# Shaping a minibinder against dTTP/UTP pyrophosphatase

The target was dTTP/UTP pyrophosphatase, an enzyme that hydrolyzes nucleoside triphosphates. The site lay on its surface, where a helix runs between a loop and a β-strand.

Target sequence: MGCMKIFLASKSPRRRELLENLNFPFQIVENDIEEVSSEKEPSKYVMDLAFKKALKAAENIKEEAIVIAADTIVVVDGEILGKPKDREEAFSMLKTLQGREHIVYTGIAVIKLPEMKHSVDYQETKVWIRRLEDEDISNYIDTGECWDKAGAYAIQGFGSLIVEKIEGDYFNVVGLPVAKLFDLLKREFGVKWVGRGFEYKDKRLAL

The starting minibinder, 67 residues long: SRYTERYELGEALARLHRGESVSAEAREKLAEYSPEEALRMYRHYASMFANDGHRVTGEMSAADDDQ

Structure prediction before any mutation:
């Protein structure tokens, strides 16, 4: 029986699913923050936002726990692309991305409570979008997949029809670089992968 | 929360260090802290990113800093 509680401070169903597929026990917690950073460098931008999310979520946790958060952005031509606000913006983002490469950055943050031990890290993955005509872009937007996603696309789902290839960590593009996350958890937080499950300081983690 | 405030003020100090402006609210809240506390907030924020996204480990406790 594991006593350590682990929280994911994310609204992303994709991040939830990635951890669920690993049999990693966690609970969702809210992290209601303004998703804007003053950092200009993409890696710092995503690490700052990941940390702010974890920090906000941690405010409402009154027990020993580990809090995990992440933030994902798309960068092209030195510009950070966030989530599109409307159809016109989604079209513009996809028009900018089609037929060439861009970089996906995901920042991760971990906070251990009550002592507030913390660490941040990031991962980048290079992504190529296939050449798309305006009709292809409209068709993709009509699927409804582009909302809530940096750069107006997902690599999964119908986005698998528009992503040409990647160089780097696929799970980073999905939204959570799980290998890097678990490396961080092992090195700094006493969480390790053991067989088909996980342990905290040699005690089995469970819900 | 106090931890959130301290992190955000560290960011404000980093902006000031870069010659950028900060809100009046941030300036007012910074005045509530000693120079030593402000320096710690700045150093902590700056060190979060020191290895270009490679792990930065620290403990940030507002209660401990106030003791």
């Amino acid at each position: 029986m594991g006593c350590m509680k682990i929280f994911l401070a994310s609204k992303s169903p994709r991040r939830r699913e990635l951890l669920e597929n690993l049999n990693f026990p966690f609970q969702i917690v809210e992290n209601d923050i303004e998703e804007v950073s003053s950092e200009k460098e993409p890696s710092k931008y995503v690490m700052d936002l990941a940390f702010k999310k974890a920090l906000k979520a941690a405010e409402n946790i009154k027990e020993e726990a580990i809090v995990i958060a992440a933030d994902t952005i798309v960068v092209v031509d030195g510009e950070i692309l966030g989530k599109p606000k409307d159809r016109e913006e989604a079209f513009s983002m996809l028009k900018t991305l089609q037929g060439r490469e861009h970089i996906v950055y995901t920042g991760i943050a971990v906070i251990k409570l009550p002592e507030m031990k913390h660490s941040v890290d990031y991962q980048e993955t290079k992504v190529w979008i296939r050449r798309l005509e305006d009709e292809d872009i409209s068709n993709y937007i009509d699927t409804g997949e582009c909302w809530d996603k940096a750069g107006a696309y997902a690599i999964q789902g119908f986005g698998s029809l528009i992503v040409e290839k990647i160089e780097g960590d696929y799970f980073n593009v999905v939204g959570l670089p799980v290998a890097k996350l678990f490396d961080l958890l092992k090195r700094e937080f006493g969480v390790k992968w053991v067989g088909r499950g996980f342990e905290y300081k040699d005690k089995r983690l469970a819900l | 929360s106090r931890y959130t405030e301290r992190y955000e003020l560290g960011e404000a100090l980093a902006r000031l260090h870069r010659g950028e402006s900060v809100s009046a609210e941030a300036r007012e809240k910074l005045a509530e802290y000693s120079p030593e506390e402000a320096l710690r907030m700045y150093r902590h924020y700056a060190s979060m990113f020191a290895n270009d996204g490679h792990r930065v480990t620290g403990e940030m406790s507002a209660a401990d800093d106030d003791q």

Binder helix 1 lay along the target helix bearing D48, F51, K52 and L55, and reached the target loop at S38 and E39. Binder helix 3 sat between that target helix and the strand bearing H118 and V120, and the binder loop that followed ran beside the strand.

All structures were predicted, and effects on binding were judged from these computed interfaces rather than measured. Each variant was made from, and compared with, the best design so far, called the baseline.

## The two contact helices

With T4L and Y7R together in helix 1, the modelled interface deteriorated sharply. Binder T4 had hydrogen-bonded to target E59 and touched L55, while binder Y7 had rested against target F51, K52 and L55 and hydrogen-bonded to D48. The variant could not be placed reliably on the target. Leucine lacks threonine's hydroxyl and arginine lacks tyrosine's ring, so either loss could have mattered.

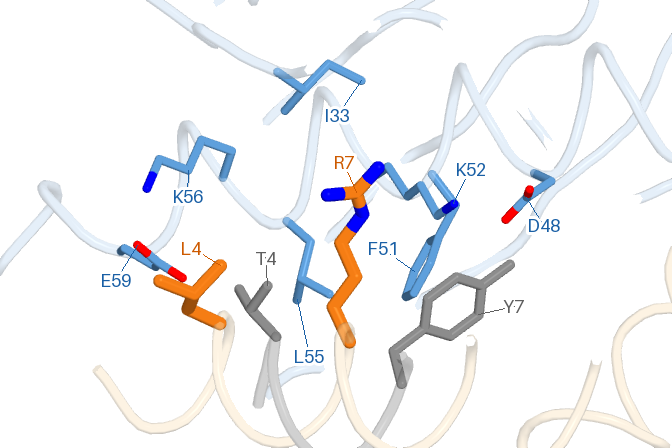
T4L and Y7R overlaid on the baseline pose near target D48, F51, L55 and E59, with old side chains gray, new ones orange and target residues blue. Dashes in these pictures mark polar contacts in a single prediction; the text counts only contacts that most of the models share.

F49V, in helix 3, was expected to give a much weaker binder. The phenylalanine had covered target K44, M47 and D48, and with valine no dependable binding arrangement emerged. Valine was probably too short to span this stretch of helix. The starting design remained the baseline.

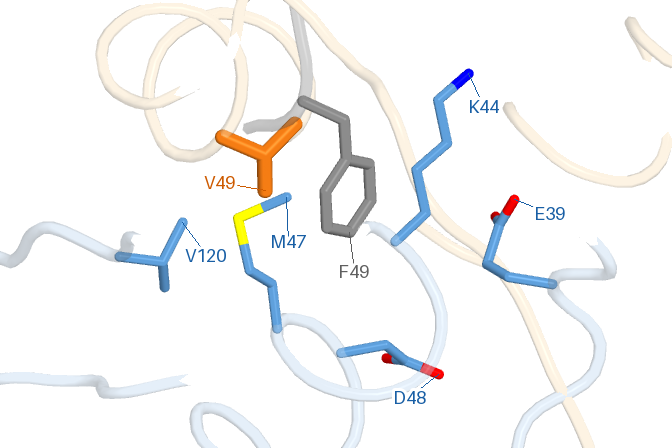
F49V overlaid on the baseline pose beside target K44, M47 and D48.

## The loops and the edges of the site

Predicted affinity increased with R15M in helix 1 and R55E in the loop after helix 3. Binder M15 touched target S38, as the arginine had. Binder R55 had paired with target E188 but sat near the positive R187; E55 instead formed a salt bridge with R187, although it approached the negative D121. The charge reversal may have helped, but neither mutation was tested alone. Both entered the baseline.

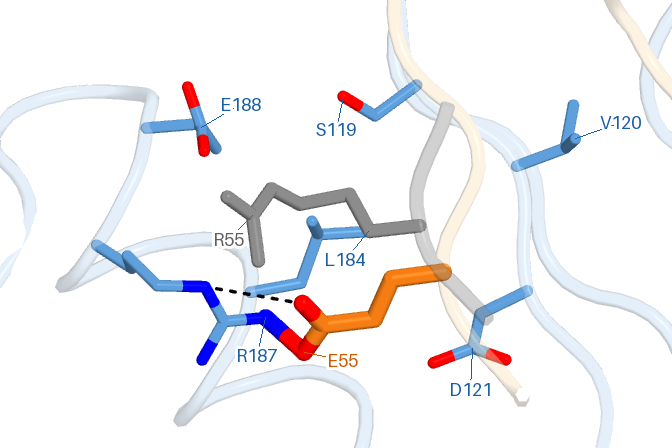
R55E among target D121, L184, R187 and E188.

The loop pair E55R and V56P was computed to be highly unfavorable. In the baseline, E55 paired with target R187, and the backbone of V56 hydrogen-bonded to that of target V120. The variant had no trustworthy placement. Arginine cannot form that salt bridge and proline has no backbone NH to donate, so both were plausible causes.

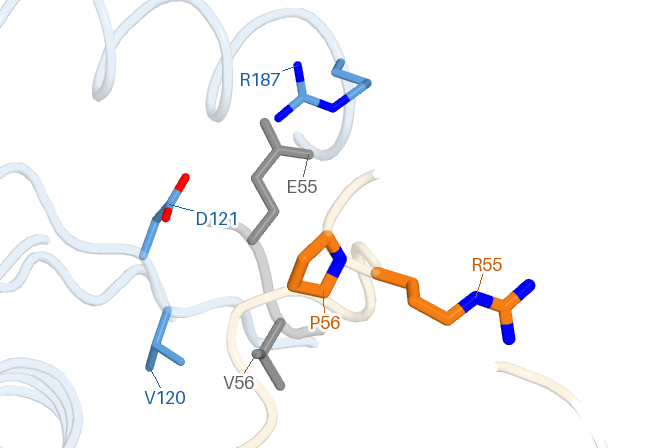
E55R and V56P overlaid on the baseline pose near target V120, D121 and R187.

S34T left predicted affinity essentially unchanged. Neither serine nor threonine made lasting contact with the target from this binder loop position, and the mutation was not kept.

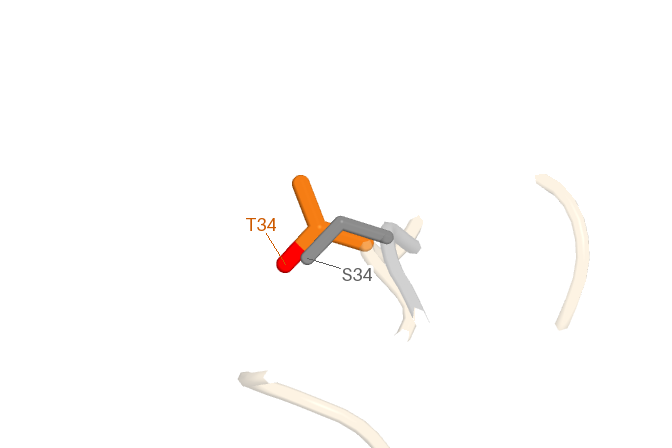
S34T, with no target residue close enough to be drawn.

T4E, near the start of helix 1, decreased predicted affinity. Threonine had hydrogen-bonded to target E59. Glutamate touched target L55 and gained a salt bridge with K56, but it also put a negative charge beside E59. Trading a hydrogen bond for repulsion apparently cost more than the new contacts returned.

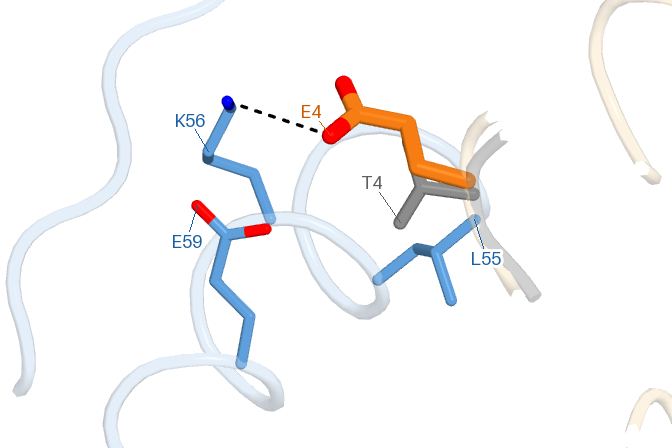
T4E beside target L55, K56 and E59.

## Helix 3 and its surroundings

The modelled interface improved with H44F in helix 3 and E59T in the following binder loop. H44 had only grazed target H118, whereas F44 lay against both H118 and F51, plausibly a better match for this aromatic patch. Binder T59 settled against target K117, which the glutamate had merely brushed. Elsewhere, binder M60 gained a backbone hydrogen bond with target M116. The two contributions could not be separated, and both mutations were carried forward.

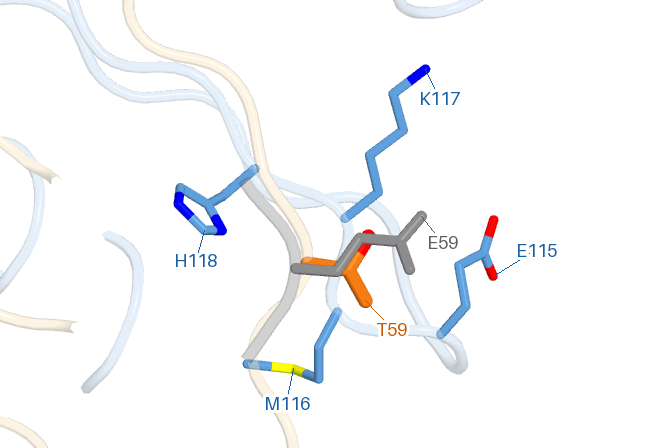
Binder mutation E59T beside target M116, K117 and H118.

Combining E11Q in helix 1 with M48H in helix 3 decreased predicted affinity steeply. Binder E11 had hydrogen-bonded to the side chain and backbone of target S38 and formed a salt bridge with K52. Q11 instead hydrogen-bonded to target E39, D48 and K52, and binder R18 also lost its bonds to S38. H48 kept methionine's target neighbors, F51, H118 and V120, but brought a polar ring into a largely nonpolar spot. Either the lost charge or the added polarity could have been responsible.

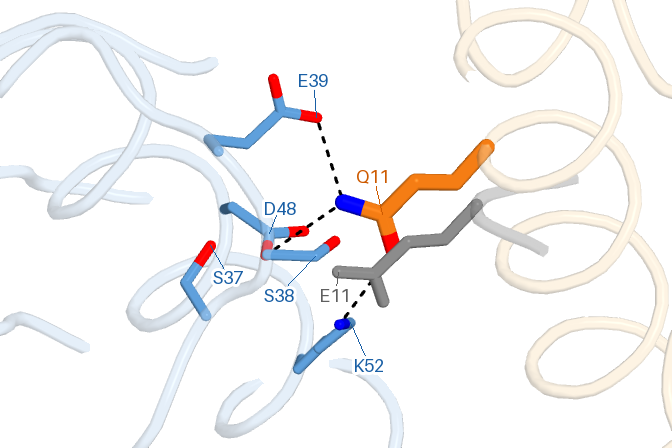
E11Q among target S38, E39, D48 and K52.

F49V, tried again on the current baseline, was computed to be unfavorable. Valine still touched target K44 and D48 but no longer reached E39 or M47 as phenylalanine had. That supported the idea that this position needed a broad side chain.

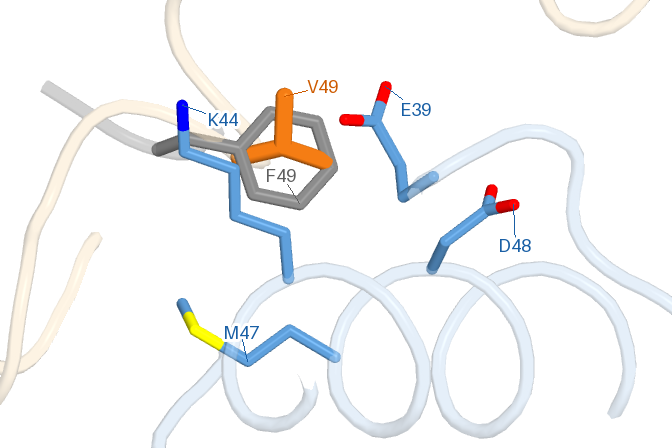
F49V with target E39, K44, M47 and D48.

## Helix 1 and the strand-facing loop

A variant carrying E11P in helix 1 and V56N in the loop was expected to be a far weaker binder. The baseline held target S38 and K52 through E11, and target V120 through the backbone of V56. The variant's position was too uncertain for any new contacts to be read.

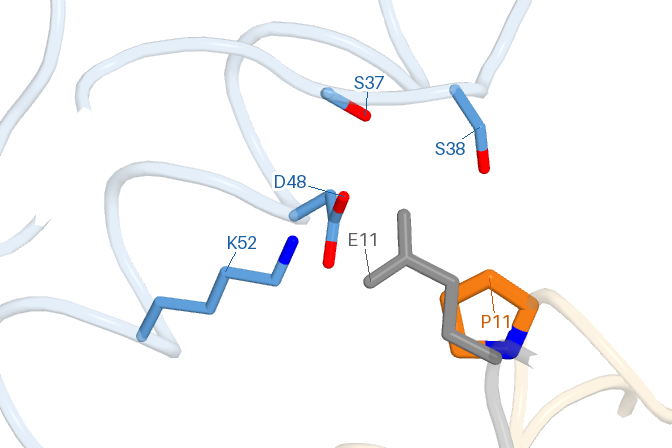
E11P near target S37, S38, D48 and K52.

E11P alone also made the modelled interface deteriorate severely, again without a reliable placement, so V56N was not needed for such a drop. Proline removed the carboxylate that had engaged target S38 and K52, and it probably distorted helix 1 as well.

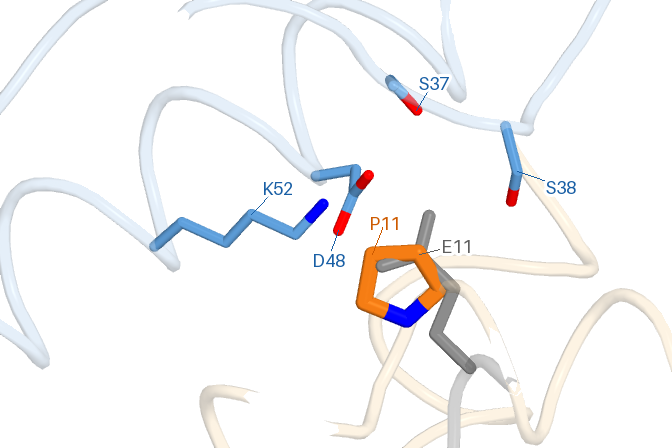
E11P overlaid on the baseline pose beside target S38, D48 and K52.

Y7R in helix 1, joined by T57R in the loop, was computed to be strongly unfavorable. Y7 had lain across target F51, K52 and L55, while T57 had hydrogen-bonded to target S119 and touched E188. No credible complex emerged. Y7R had now appeared in two poor variants, which cast suspicion on it without isolating its effect.

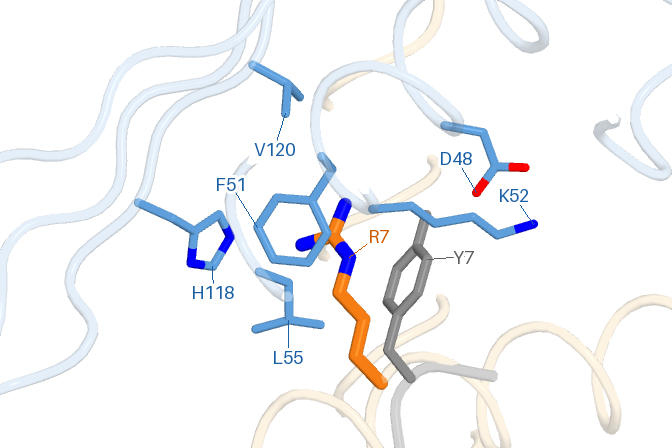
Y7R overlaid on the baseline pose near target D48, F51, K52 and L55.

When E55R and V56P were repeated on this baseline, predicted affinity decreased. This time the complex could be modelled, and neither new residue kept a stable contact. The salt bridge to target R187 and the backbone bond to V120 disappeared, and neighboring binder T57 let go of target S119 and E188. This part of the loop seemed to have peeled away.

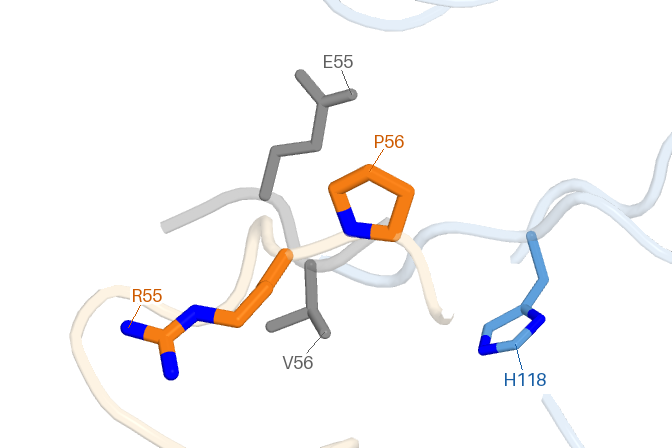
E55R and V56P near target H118, with the baseline binder overlaid on the variant's pose.

## Around target M47, F51 and V120

M48V, in helix 3, was expected to make a stronger binder. Methionine had touched target F51, H118 and V120; valine kept F51 and V120 and exchanged H118 for M47. The binder shifted, so that its S47 hydrogen-bonded to target H118 and its N51 to the backbone of target V120. Binder E55 lost its salt bridge with target R187, which was evidently dispensable in this arrangement. The smaller side chain may have let helix 3 settle closer to the strand. M48V joined the baseline.

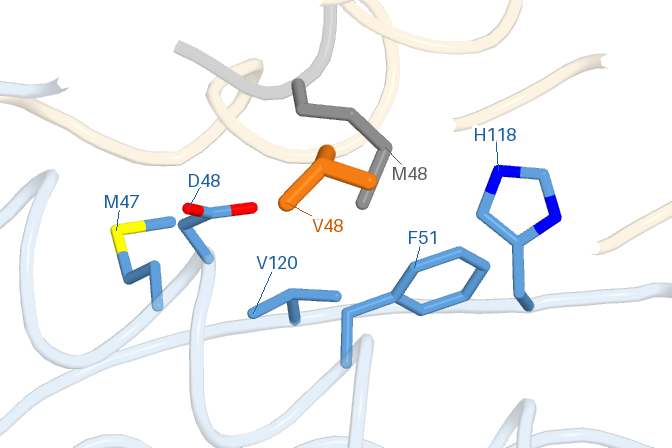
M48V among target M47, F51, H118 and V120.

The modelled interface deteriorated with E37Q and V48I, both in helix 3. Position 37 had no persistent target contact before or after. I48 touched only target F51, giving up M47 and V120. The binder moved again, regaining the bridge from E55 to target R187 but losing the hydrogen bonds from its S47 and N51. Isoleucine's extra carbon was the likelier cause, though E37Q could not be excluded.

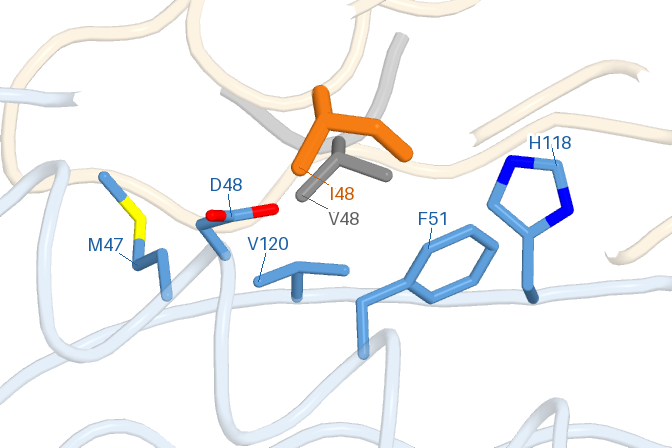
V48I beside target M47, F51 and V120.

Y7Q and M15W, both in helix 1, brought a large decrease in predicted affinity. Y7 had covered the target helix around F51 and bonded to D48, and M15 had touched target S38. The variant found no well-defined position. Glutamine could have lost the ring's packing, or tryptophan could have crowded the target loop.

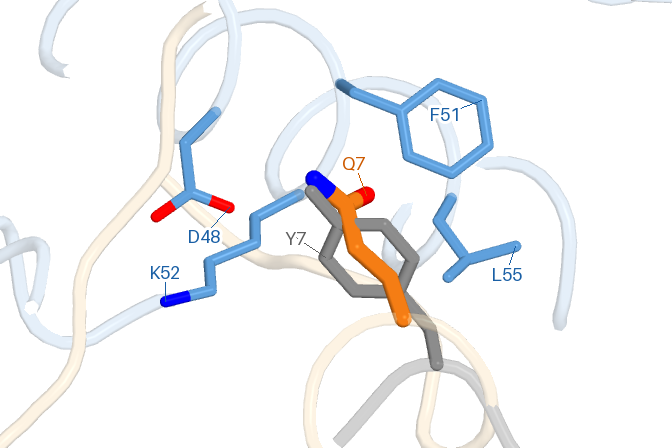
Y7Q overlaid on the baseline pose with target D48, F51, K52 and L55.

Pairing M15S in helix 1 with V48F in helix 3 was computed to be very unfavorable. Serine scarcely reached target S38, where methionine had rested. F48 touched target F51, H118 and V120, as the original methionine had, but lost M47. As the binder shifted, its F44 left target F51, and its S47 and R18 lost hydrogen bonds to target H118 and S38, respectively. This fitted the idea that bulk at position 48 displaced helix 3, although M15S may have contributed.

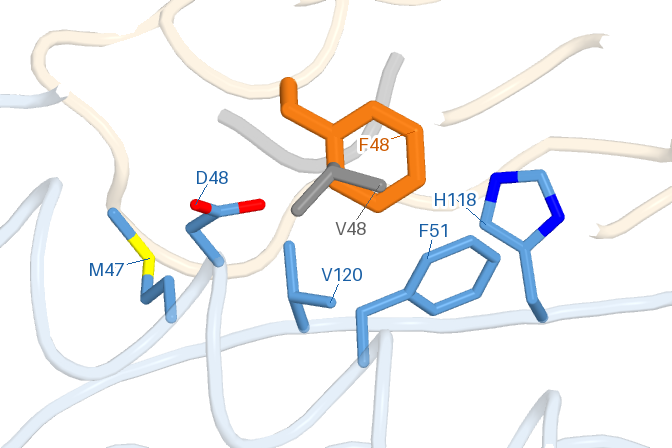
V48F among target M47, F51, H118 and V120.

N51E and D52L, just past helix 3, were expected to yield a weaker binder. N51 had bonded to the backbone of target V120 and touched D121; E51 bonded to target S119 instead and sat near the negative E188. D52 had hydrogen-bonded to target S43 and touched K44, whereas L52 leaned on target M47. The binder shifted, and its V48 lost contact with M47. The short polar residues seemed better matched here, though their separate roles were unresolved, and the baseline was retained.

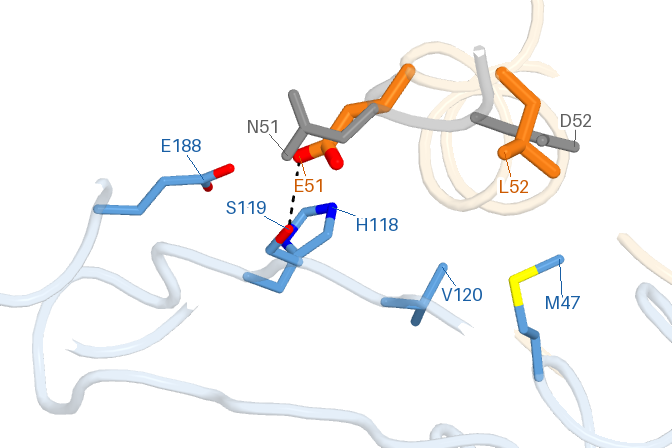
N51E and D52L near target M47, S119, V120 and E188, with the baseline binder overlaid on the variant's pose.

## The whole interface

The best design carried R15M, H44F, M48V, R55E and E59T. It was expected to be a much stronger binder than the starting design, and its interface was predicted with confidence.

Final sequence: SRYTERYELGEALAMLHRGESVSAEAREKLAEYSPEEALRMYRFYASVFANDGHEVTGTMSAADDDQ

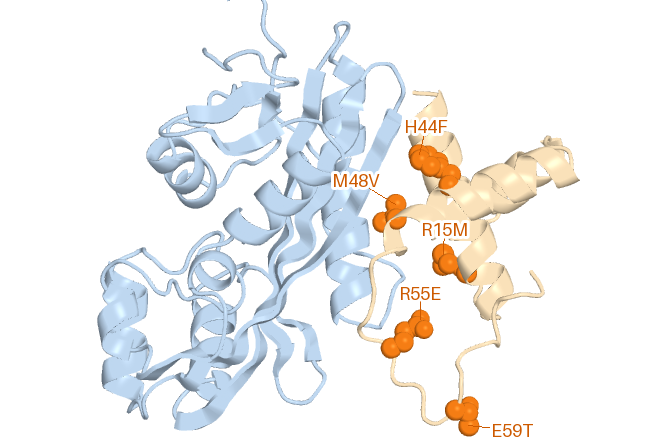
The final complex, with the target pale blue, the binder pale orange and the side chains that differ from the start as orange spheres.

The predictions favored a nonpolar center built around target F51 and M47. On the binder, that meant tyrosine at position 7, phenylalanine at 44 and 49, and a compact valine at 48. Single mutations supported the choices at 48 and 49, where adjacent positions preferred opposite sizes; the evidence at 7 and 44 came only from paired mutations.

Around that center, the models favored well-matched polar groups: binder T4 facing target E59, binder E11 linking target S38 and K52, and binder N51 and D52 reaching target V120 and S43. Methionine at 15 and glutamate at 55 were favored as a pair, with E55 ultimately forming a salt bridge to target K44.

The predictions argued against proline at binder position 11, glutamate at 4 and shrinking F49 to valine. More tentatively, they also disfavored removing the ring at 7, placing a larger or polar side chain at 48, and combining arginine at 55 with proline at 56.